How a nanobody meets the strands and loops of L-ectoine synthase

The target here is L-ectoine synthase, a bacterial enzyme that makes ectoine, a small molecule many bacteria use to withstand salt stress. The chain shown may be one domain of the full protein.

Target sequence: MIVREVSEVEGTRSDASGDGWRSRRLLTRADGMGFTITDTTLRPGMEADLWYRNHLEACYCLEGEMQVEDLETGQVHRVGPGTLYALDRHDRHRVRVLAPTRLICVFAPALGGDETHDEHGGYPRAGP

The site on it combines two surfaces. One is a set of strands carrying W21, S23, R25, T38, M46, A48, L50 and W51, a mixture of greasy and polar side chains. The other is a group of loops: R13 on one, Y52, R53, N54 and H55 on another, and L111 to G113 on a third. The binder is a nanobody.

Starting binder sequence: QVQLVESGGGSVQPGGSLRLSCVVSGYPFSIYGAGWFRQVPGKGLEWVSGINTKDGIEYYADSVKGRFTISQDNAKNTVYLQMNSLKPEDTAMYYCAAAPDLARLFLFAEYWGKGTQVTVSS

A model of the two together, with the target as the first chain:
Amino acid sequence: MIVREVSEVEGTRSDASGDGWRSRRLLTRADGMGFTITDTTLRPGMEADLWYRNHLEACYCLEGEMQVEDLETGQVHRVGPGTLYALDRHDRHRVRVLAPTRLICVFAPALGGDETHDEHGGYPRAGP
Amino acid sequence: QVQLVESGGGSVQPGGSLRLSCVVSGYPFSIYGAGWFRQVPGKGLEWVSGINTKDGIEYYADSVKGRFTISQDNAKNTVYLQMNSLKPEDTAMYYCAAAPDLARLFLFAEYWGKGTQVTVSS
């Protein structure tokens, strides 16, 4: 059984940030669950085009407001608290953040970022 | 298997320059993003810069814009970070990262290097 508070990942390699975003990894590949879960915060005005070709992604909005545009169809979805969106076909999409937003995101298979460091006793292979 | 190996770290005085290199091996040609993160001990990873290796578009964190330049040499499978006008707050372990979609690098990278230390002593 794994029990982890978000405060335990802060200040570690599971806590990454850039301009307008912060992503705290609550489950990583090293945890052996087969998927990654993140607690991600986004600031208003952030915009990005995204395409996870090797992972399915689902995001559940806890707080805030954003738009998700399907870049193949041009369809725009508003995402607010209680809304989930899932990129079930590895969808290329655009995110536009309208208010301070917090998401829980799931990636399957797990993202491999931190498993390439020696702290885990070696390099895990990228797998199917 | 993808491997990223950083080099070029070291100690410099404030105002100095360093050039970091990241040699990528085992990399599928379909990977279109590479970049740099840094970490001060006891802090999380901070995104520094990214490049879309397909179209060459470069991105920089506000804290390094105008001072750092990211570039690539696809013939050598190498990504560079030229760091000019270095400040003590740039002191960190610098990690090379790669993933199919790292243009803005708020996304999780699939592959990471072991890091190279940069120390800027006042």
């Amino acid at each position: 059984m794994i029990v982890r508070e978000v405060s335990e990942v802060e200040g570690t390699r599971s806590d990454a940030s850039g301009d307008g975003w912060r992503s705290r990894r609550l489950l990583t590949r090293a945890d052996g669950m087969g998927f990654t879960i993140t607690d991600t915060t986004l600031r208003p005005g952030m915009e990005a085009d995204l395409w996870y070709r090797n992972h399915l992604e689902a995001c559940y909005c806890l707080e805030g407001e954003m738009q998700v545009e399907d870049l193949e169809t041009g369809q725009v979805h508003r995402v607010g608290p209680g809304t989930l969106y899932a990129l079930d076909r590895h969808d290329r999409h655009r995110v536009r953040v309208l208010a301070p937003t917090r998401l829980i995101c799931v990636f399957a298979p797990a993202l491999g970022g931190d498993e390439t460091h020696d702290e885990h006793g070696g390099y895990p292979r990228a797998g199917p | 298997q993808v491997q990223l190996v950083e080099s070029g770290g070291g100690s410099v005085q404030p105002g100095g320059s360093l050039r970091l290199s990241c040699v990528v091996s085992g990399y599928p040609f379909s990977i279109y993003g590479a970049g740099w993160f840094r970490q001060v001990p006891g802090k999380g990873l901070e995104w520094v810069s990214g490049i879309n290796t397909k179209d060459g578009i470069e991105y920089y964190a506000d804290s390094v814009k105008g001072r750092f330049t990211i570039s690539q040499d696809n013939a050598k499978n190498t990504v560079y970070l030229q760091m000019n006008s270095l400040k003590p707050e740039d002191t960190a372990m610098y990690y090379c990262a790669a993933a199919p979609d790292l243009a803005r690098l708020f996304l999780f990278a699939e592959y990471w290097g072991k890091g190279t230390q940069v120390t800027v002593s006042s």

Residues are numbered sequentially along each chain, not by an antibody scheme. The structures and the rankings alike were computed by a structure prediction model, and no experiment has tested them.

In the starting pose, the binder's CDR3 did most of the work. Its F106 packed against target W21 and M46, L107 against L50, and F108 against R25, F107 and L111, while E110 hydrogen-bonded to N54 and H55. From CDR1, Y32 lay on target R53. The binder's framework helped too, with L45 against R13 and A16 and W47 against G18 and W21. Each mutant below was built on the best sequence so far, which I call the parent sequence.

The first mutant carried three CDR3 substitutions, P100→S, R104→I and F108→H. It ranked higher than the starting design and became the parent sequence. P100 had only grazed target R53 and N54, whereas S100 hydrogen-bonded to both, using its backbone for R53. R104 had sat loosely near E47 and A48, and I104 held nothing steadily. H108 gave up F108's packing on R25, kept F107 and L111, and added a hydrogen bond to S23. The new polar side chains probably suited the polar groups here, though three changes arrived together.

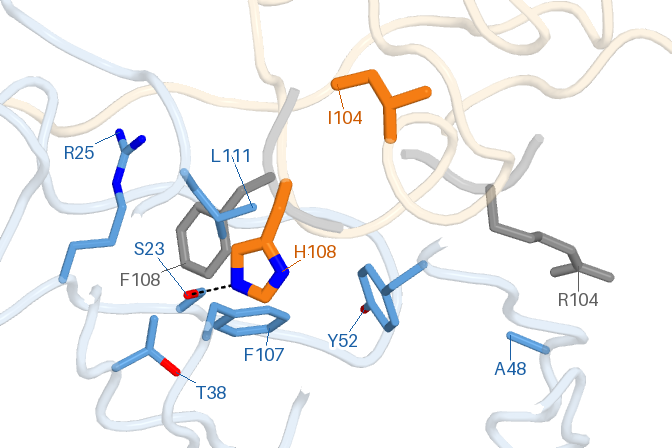
Close-up of F108→H and R104→I near target S23, R25, A48, F107 and L111, with the old side chains gray, the new ones orange and the target's residues blue. The close-ups each come from a single predicted structure, whose polar contacts are dashed; the description keeps to bonds found in a majority of the models.

The next mutant combined F29→S, A103→T and L107→I. It ranked level with the parent sequence, which stayed in place. S29 came loosely near target R53, where F29 had held nothing. T103 lost A103's packing on Y52, and I107 kept W21 but exchanged L50 for M46. The pose shifted, giving E110 new contacts with H55 and G112 while Y95 lost its hydrogen bond to R13. Leucine and isoleucine are similar in size and greasiness, which may be why little changed.

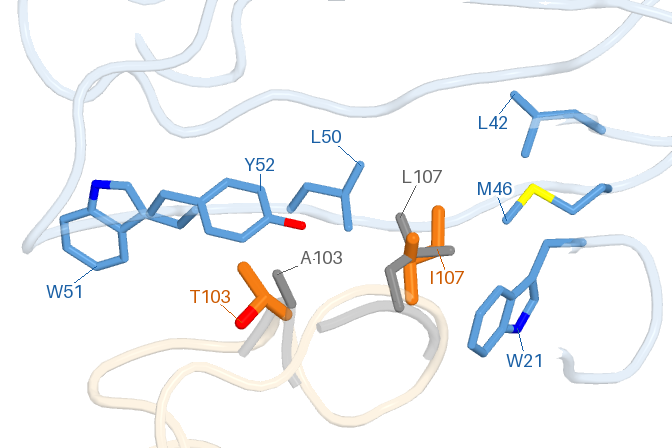
Close-up of L107→I and A103→T near target W21, M46, L50 and Y52.

Then came F29→L, Y32→D and E110→K, and this mutant was predicted to bind worse, so it was set aside. Y32 had packed on target R53 and hydrogen-bonded to it; D32 was merely nearby. E110 had hydrogen-bonded to H55, while K110 hovered near G112, D114 and E115. L29 touched nothing steadily, as before. H108 did gain a hydrogen bond to R25. Losing the glutamate's bond may have mattered, but the contacts cannot divide the blame.

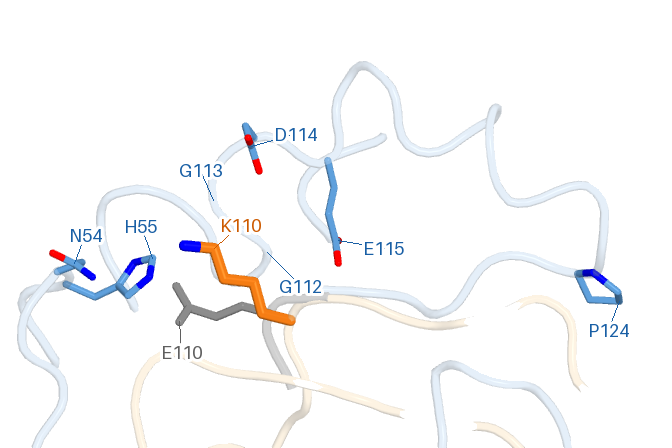
Close-up of E110→K near target N54, H55, G112, D114 and E115.

A four-part mutant followed: Y27→M, Y32→R, H108→Y and Y111→Q. The predicted effect was neutral, and the parent sequence stood. R32 still packed on target R53 despite the matching positive charges. Y108 kept the hydrogen bond to S23 and the packing on L111, trading F107 for R25 and T38. Q111 lost Y111's packing on Y123, and position 27 was idle both before and after. Tyrosine, like histidine, is aromatic and can hydrogen-bond, which may explain why position 108 accepted it.

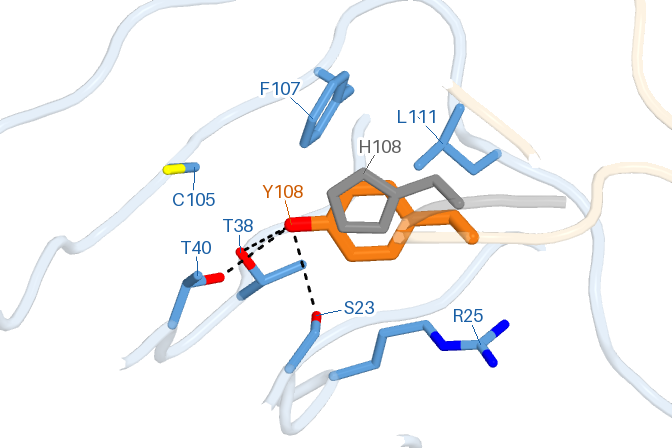
Close-up of H108→Y near target S23, R25, T38, F107 and L111.

Next were S100→G, D101→K and A103→V. This mutant ranked lower and was not kept. G100 lost both of the serine's hydrogen bonds, to target R53 and N54. K101 still packed on W51 but no longer on Y52, and V103 kept Y52 and added L50. Y32 also came away from R53. New hydrogen bonds from L105 to W21 and from H108 to Y52 did not make up the difference. A lysine brings positive charge towards R53, a likely penalty.

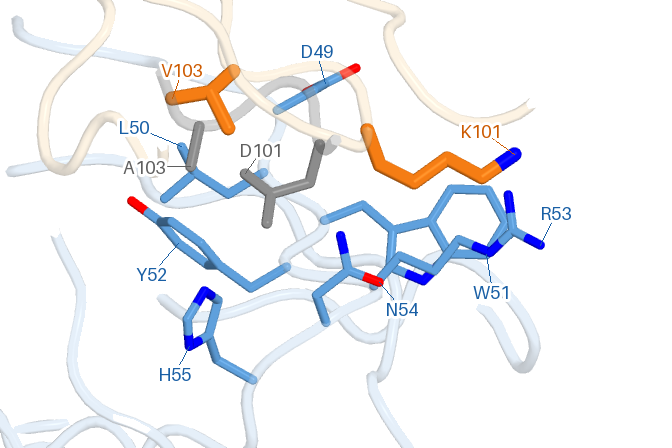
Close-up of D101→K and A103→V near target L50, W51, Y52, R53 and N54.

Y32→D returned in the following mutant, now with H108→Y and Y111→H. The prediction put it on a par with the parent sequence, which was retained. In this shifted pose D32 formed a salt bridge with target R53, replacing the tyrosine's packing and hydrogen bond. Y108 lost the bond to S23 and the contact with F107, but packed on R25, Y52 and L111. H111 gave up Y123 and only approached G113. Opposite charges at R53 may have compensated for the missing ring.

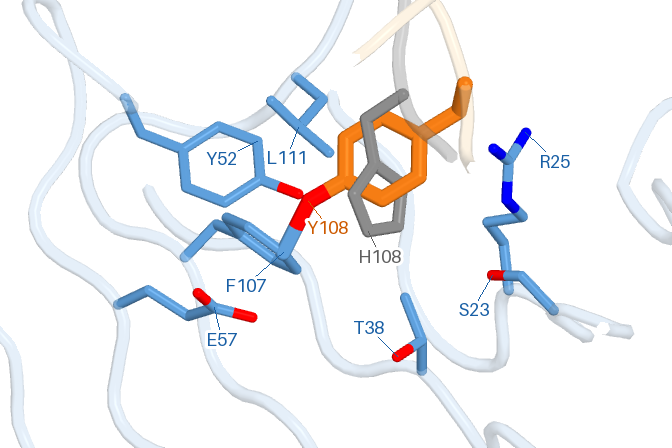
Close-up of H108→Y near target S23, R25, Y52, F107 and L111.

Four substitutions, Y32→P, F106→R, L107→K and Y111→R, made up the next mutant. It ranked far lower, and the parent sequence was unchanged. The binder settled in a different pose, where none of the four new residues held the target steadily. Gone were Y32's contacts with R53, F106's packing on A48 and backbone hydrogen bond to W21, L107's packing on W21 and L50, and Y111's packing on Y123. Putting charged side chains where greasy ones had packed was probably costly.

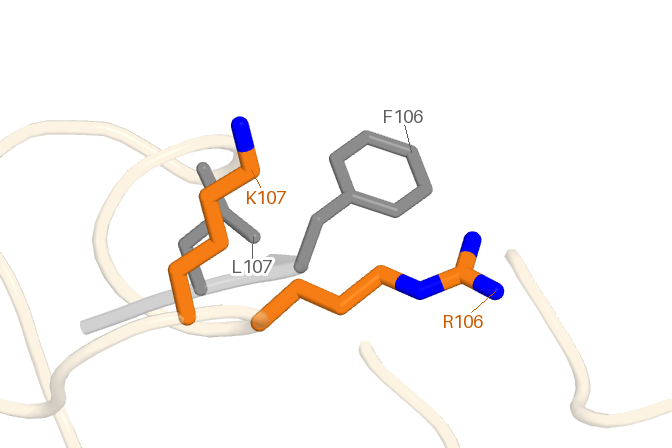
Close-up of L107→K and F106→R, with the old binder laid onto the new pose and no target residue close enough to be drawn.

The mutant with S30→W, S100→Q and D101→W was predicted to bind worse, and it was dropped. W30 packed on target R53 and N54, where S30 had only brushed R53. Q100 packed on W51, Y52 and R53, and its side chain hydrogen-bonded to the backbone of R53. W101, however, lost D101's packing on W51 and Y52 and sat loosely by D49, and Y32 lost R53. Perhaps the larger side chains crowded the loop; the contact changes alone do not settle it.

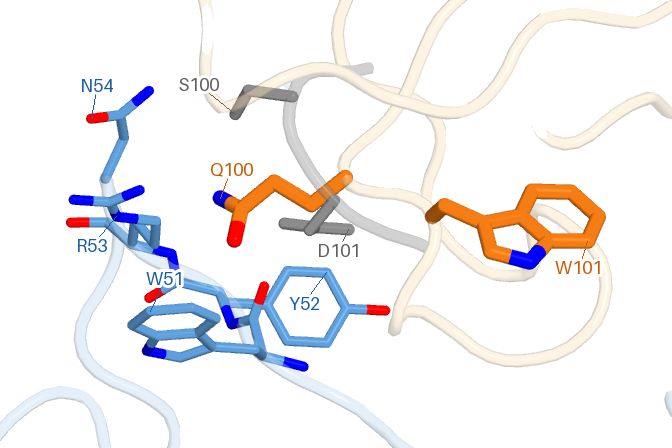
Close-up of S100→Q and D101→W near target W51, Y52, R53 and N54, with the old binder laid onto the new pose.

With Y27→E, S30→G and H108→Y, the ranking hardly moved, so the parent sequence carried on. E27 was as idle as Y27, and G30 lost only a loose approach to target R53. Y108 gave up the hydrogen bond to S23 and the packing on F107, kept L111 and took up Y52. Its aromatic ring probably found a fair substitute in the target's own tyrosine.

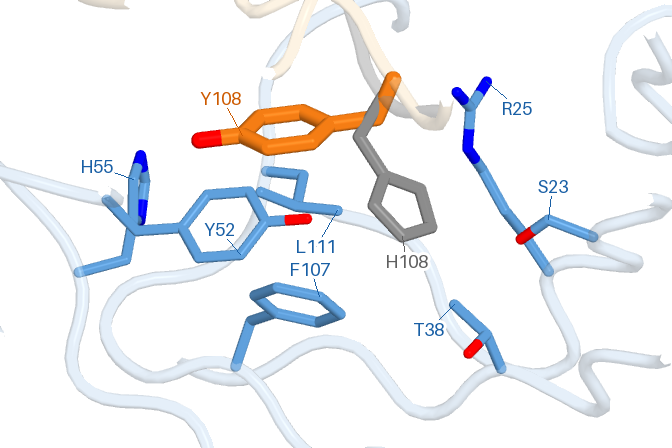
Close-up of H108→Y near target S23, Y52, F107 and L111.

The next mutant held G33→V, L102→Y and L105→P. Its predicted effect was positive, and all three substitutions were carried forward. P105 packed on target A48, where L105 had held nothing steadily. Y102 stayed a loose neighbor of W51 and now Y52, and V33 made no steady contact. As the pose shifted, I104 paired backbone to backbone with D49 and H108 packed on Y52, while D101 lost its packing on W51. A compact, nonpolar proline seems a reasonable match for a small alanine, but the gain belongs to the set.

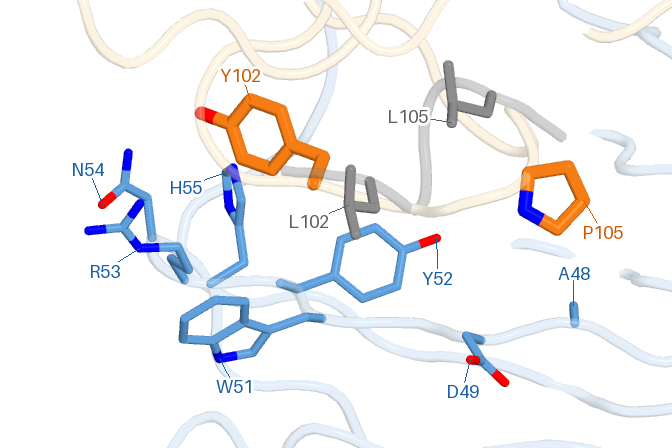
Close-up of L102→Y and L105→P near target A48, D49, W51 and Y52.

D101→T, P105→G and A109→E came next, and this mutant ranked far lower, leaving the parent sequence as it was. The model could not place it with confidence, so its new contacts cannot be read. In the parent sequence, D101 had sat loosely among target W51, Y52, R53 and N54, P105 had packed on A48, and A109's backbone had hydrogen-bonded to R25. Glycine has no side chain to pack on A48, which may be part of the loss.

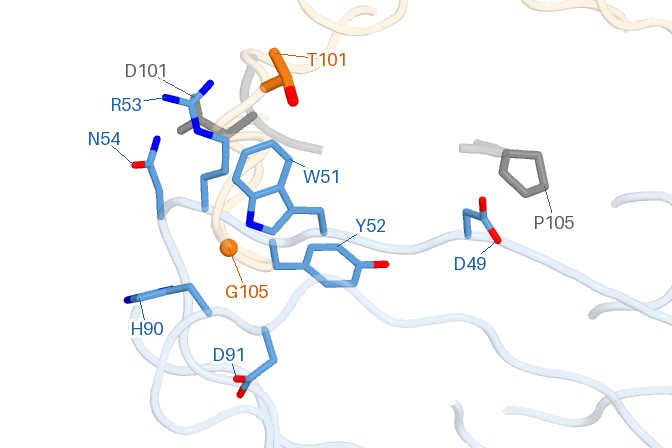
Close-up of P105→G and D101→T near target D49, W51, Y52, R53 and N54, with the variant laid onto the earlier design's pose.

Next, V33→E, D101→E, A103→V and L107→I were combined. The mutant ranked lower and was discarded, even though E101 looked busy: it packed on target Y52, and its side chain hydrogen-bonded to H55 and to the backbone of R53 and N54. V103 kept Y52, I107 kept W21 but lost L50, and E33 touched nothing steadily. Elsewhere I104 lost D49, P105 lost A48 and E110 lost G113. The longer acid may have gained its bonds at the expense of the rest of the loop.

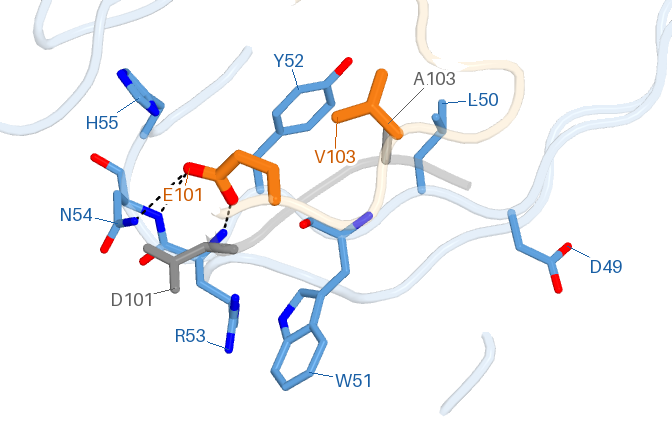
Close-up of D101→E and A103→V near target Y52, R53, N54 and H55.

In the mutant with D101→N, I104→S and L107→Q, the predicted effect was negative, and the parent sequence held. N101 packed on target Y52. S104 kept the backbone pairing with D49, so that bond was not what failed. Q107 still packed on W21 but lost L50. A polar glutamine is a poor match for that greasy pair, a plausible share of the loss.

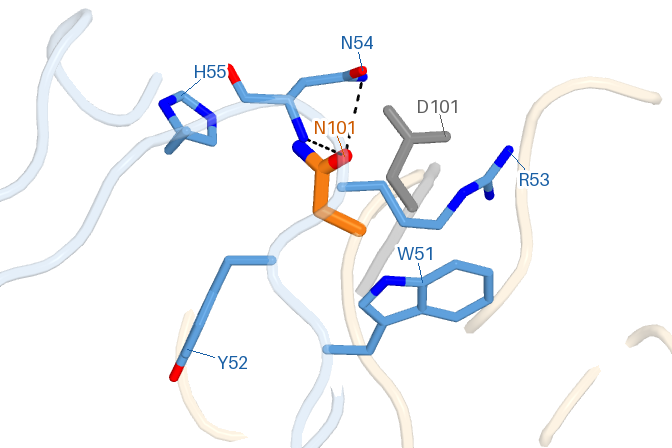
Close-up of D101→N near target W51, Y52, R53, N54 and H55.

D101→V, Y102→H and P105→I were then tried together, and the mutant was predicted to bind worse; nothing was carried forward. V101 packed on target W51 and Y52 and paired with W51 through its backbone. H102 stayed loosely near D49, L50 and W51, and I105 moved from A48 to W21. H108 gained hydrogen bonds to S23 and Y52, but I104 lost D49 and E110 lost G113. Valine lacks the negative charge that aspartate offers near R53, which may have counted against it.

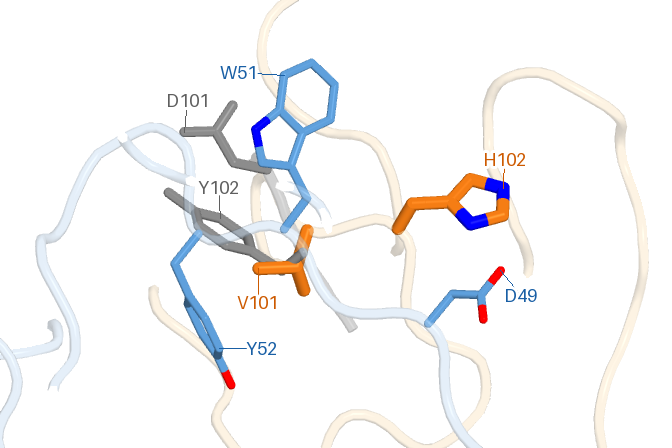
Close-up of D101→V and Y102→H near target D49, W51 and Y52, with the old binder laid onto the new pose.

The mutant after that brought I57→K, A99→S, L107→I and A109→M. It ranked higher and became the parent sequence. K57 and S99 made no steady contact. I107 kept target W21 but not L50, and M109 kept the backbone hydrogen bond to R25. Elsewhere, P105's backbone bonded to W21, and H108 lost Y52 but hydrogen-bonded to S23 and T38. D62 lost its backbone bond to D19, along with an awkward closeness of two negative charges. The histidine's added polar bonds may have helped, though no single substitution can claim the gain.

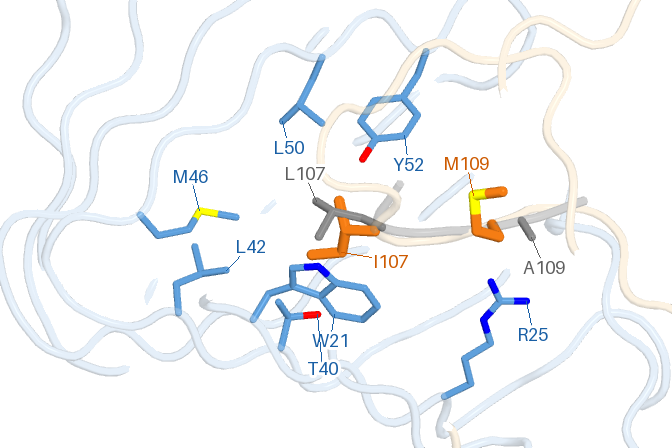
Close-up of L107→I and A109→M near target W21, R25, M46 and L50.

D101→I, I104→E and H108→F formed the next mutant, which ranked far lower and was rejected. D101's side chain had hydrogen-bonded to target H55 and to the backbone of R53 and N54; I101 only packed, on L50, W51 and Y52. E104 lost the backbone pairing with D49. F108 packed widely, on T38, T40, Y52, F107 and L111, but gave up H108's hydrogen bonds to S23, T38 and T40. A glutamate beside the target's acidic E47 and D49 was probably unwelcome.

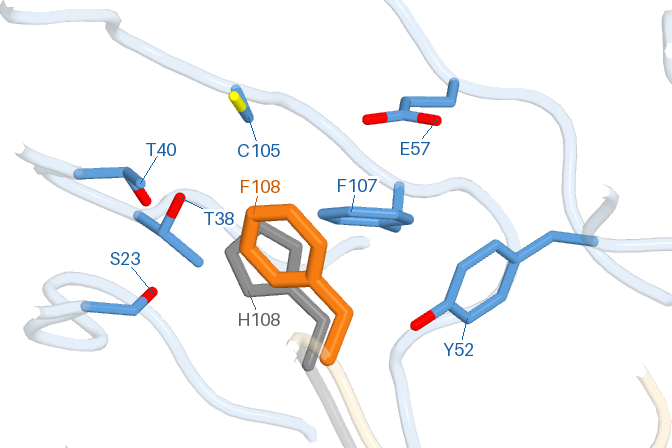
Close-up of H108→F near target S23, T38, T40, Y52, C105 and F107.

With S100→G, D101→A and F106→Y, the mutant again ranked lower than the parent sequence. G100 kept the backbone hydrogen bond to target R53 but lost the one to N54. A101 packed on W51 and Y52 without any of D101's hydrogen bonds, and I104 lost its pairing with D49. Y106 lay loosely near W21, just as F106 had. Alanine's side chain cannot hydrogen-bond, which fits the lower ranking.

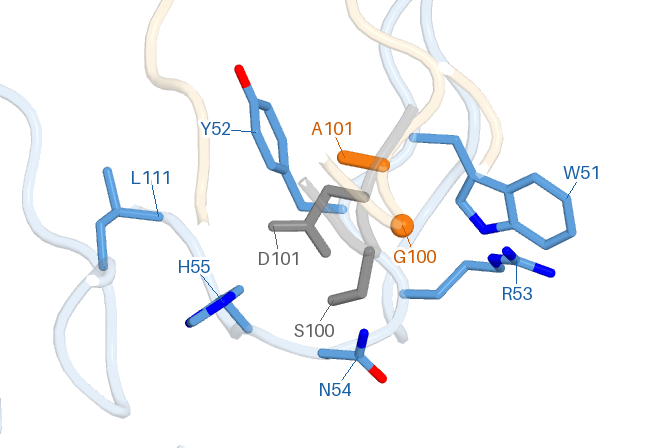
Close-up of D101→A and S100→G near target W51, Y52, R53, N54 and H55.

The overall best was therefore the mutant that brought in K57, S99, I107 and M109 on top of the earlier gains. It ranked far above the starting design, with a confidently predicted interface.

Final binder sequence: QVQLVESGGGSVQPGGSLRLSCVVSGYPFSIYVAGWFRQVPGKGLEWVSGINTKDGKEYYADSVKGRFTISQDNAKNTVYLQMNSLKPEDTAMYYCAASSDYAIPFIHMEYWGKGTQVTVSS

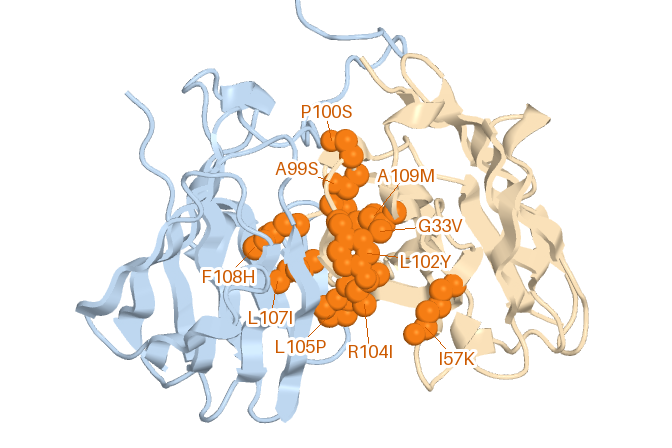
The whole final complex, with the target pale blue, the binder pale orange and the side chains that differ from the start shown as orange spheres.

What, then, does this target want from a binder? The predictions favor a CDR3 that is polar at its ends and greasy in between. At position 101 they favor aspartate, facing target Y52 to H55: all eight replacements, whether charged, polar, greasy or aromatic, sat in mutants that ranked lower, though never alone. At position 100, serine suits R53 and N54, and mutants with glycine or glutamine there fell. Facing W21 and its neighbors, position 107 wants leucine or isoleucine, not lysine or glutamine, and proline at 105 did better than glycine or isoleucine. Position 104 is best left as isoleucine, since glutamate and serine both came with losses. Position 108 calls for an aromatic residue that can also hydrogen-bond: histidine, with tyrosine a fair stand-in, ahead of phenylalanine. Position 32 is more forgiving, but proline there came with a large loss. Glutamate at 110 looks worth keeping, as its one replacement, lysine, came with a lower ranking. Above all, avoid placing charge against the greasy strands. Most of these substitutions traveled in company, so each lesson is a lean, not a proof, and whether any of these designs truly binds is still unknown.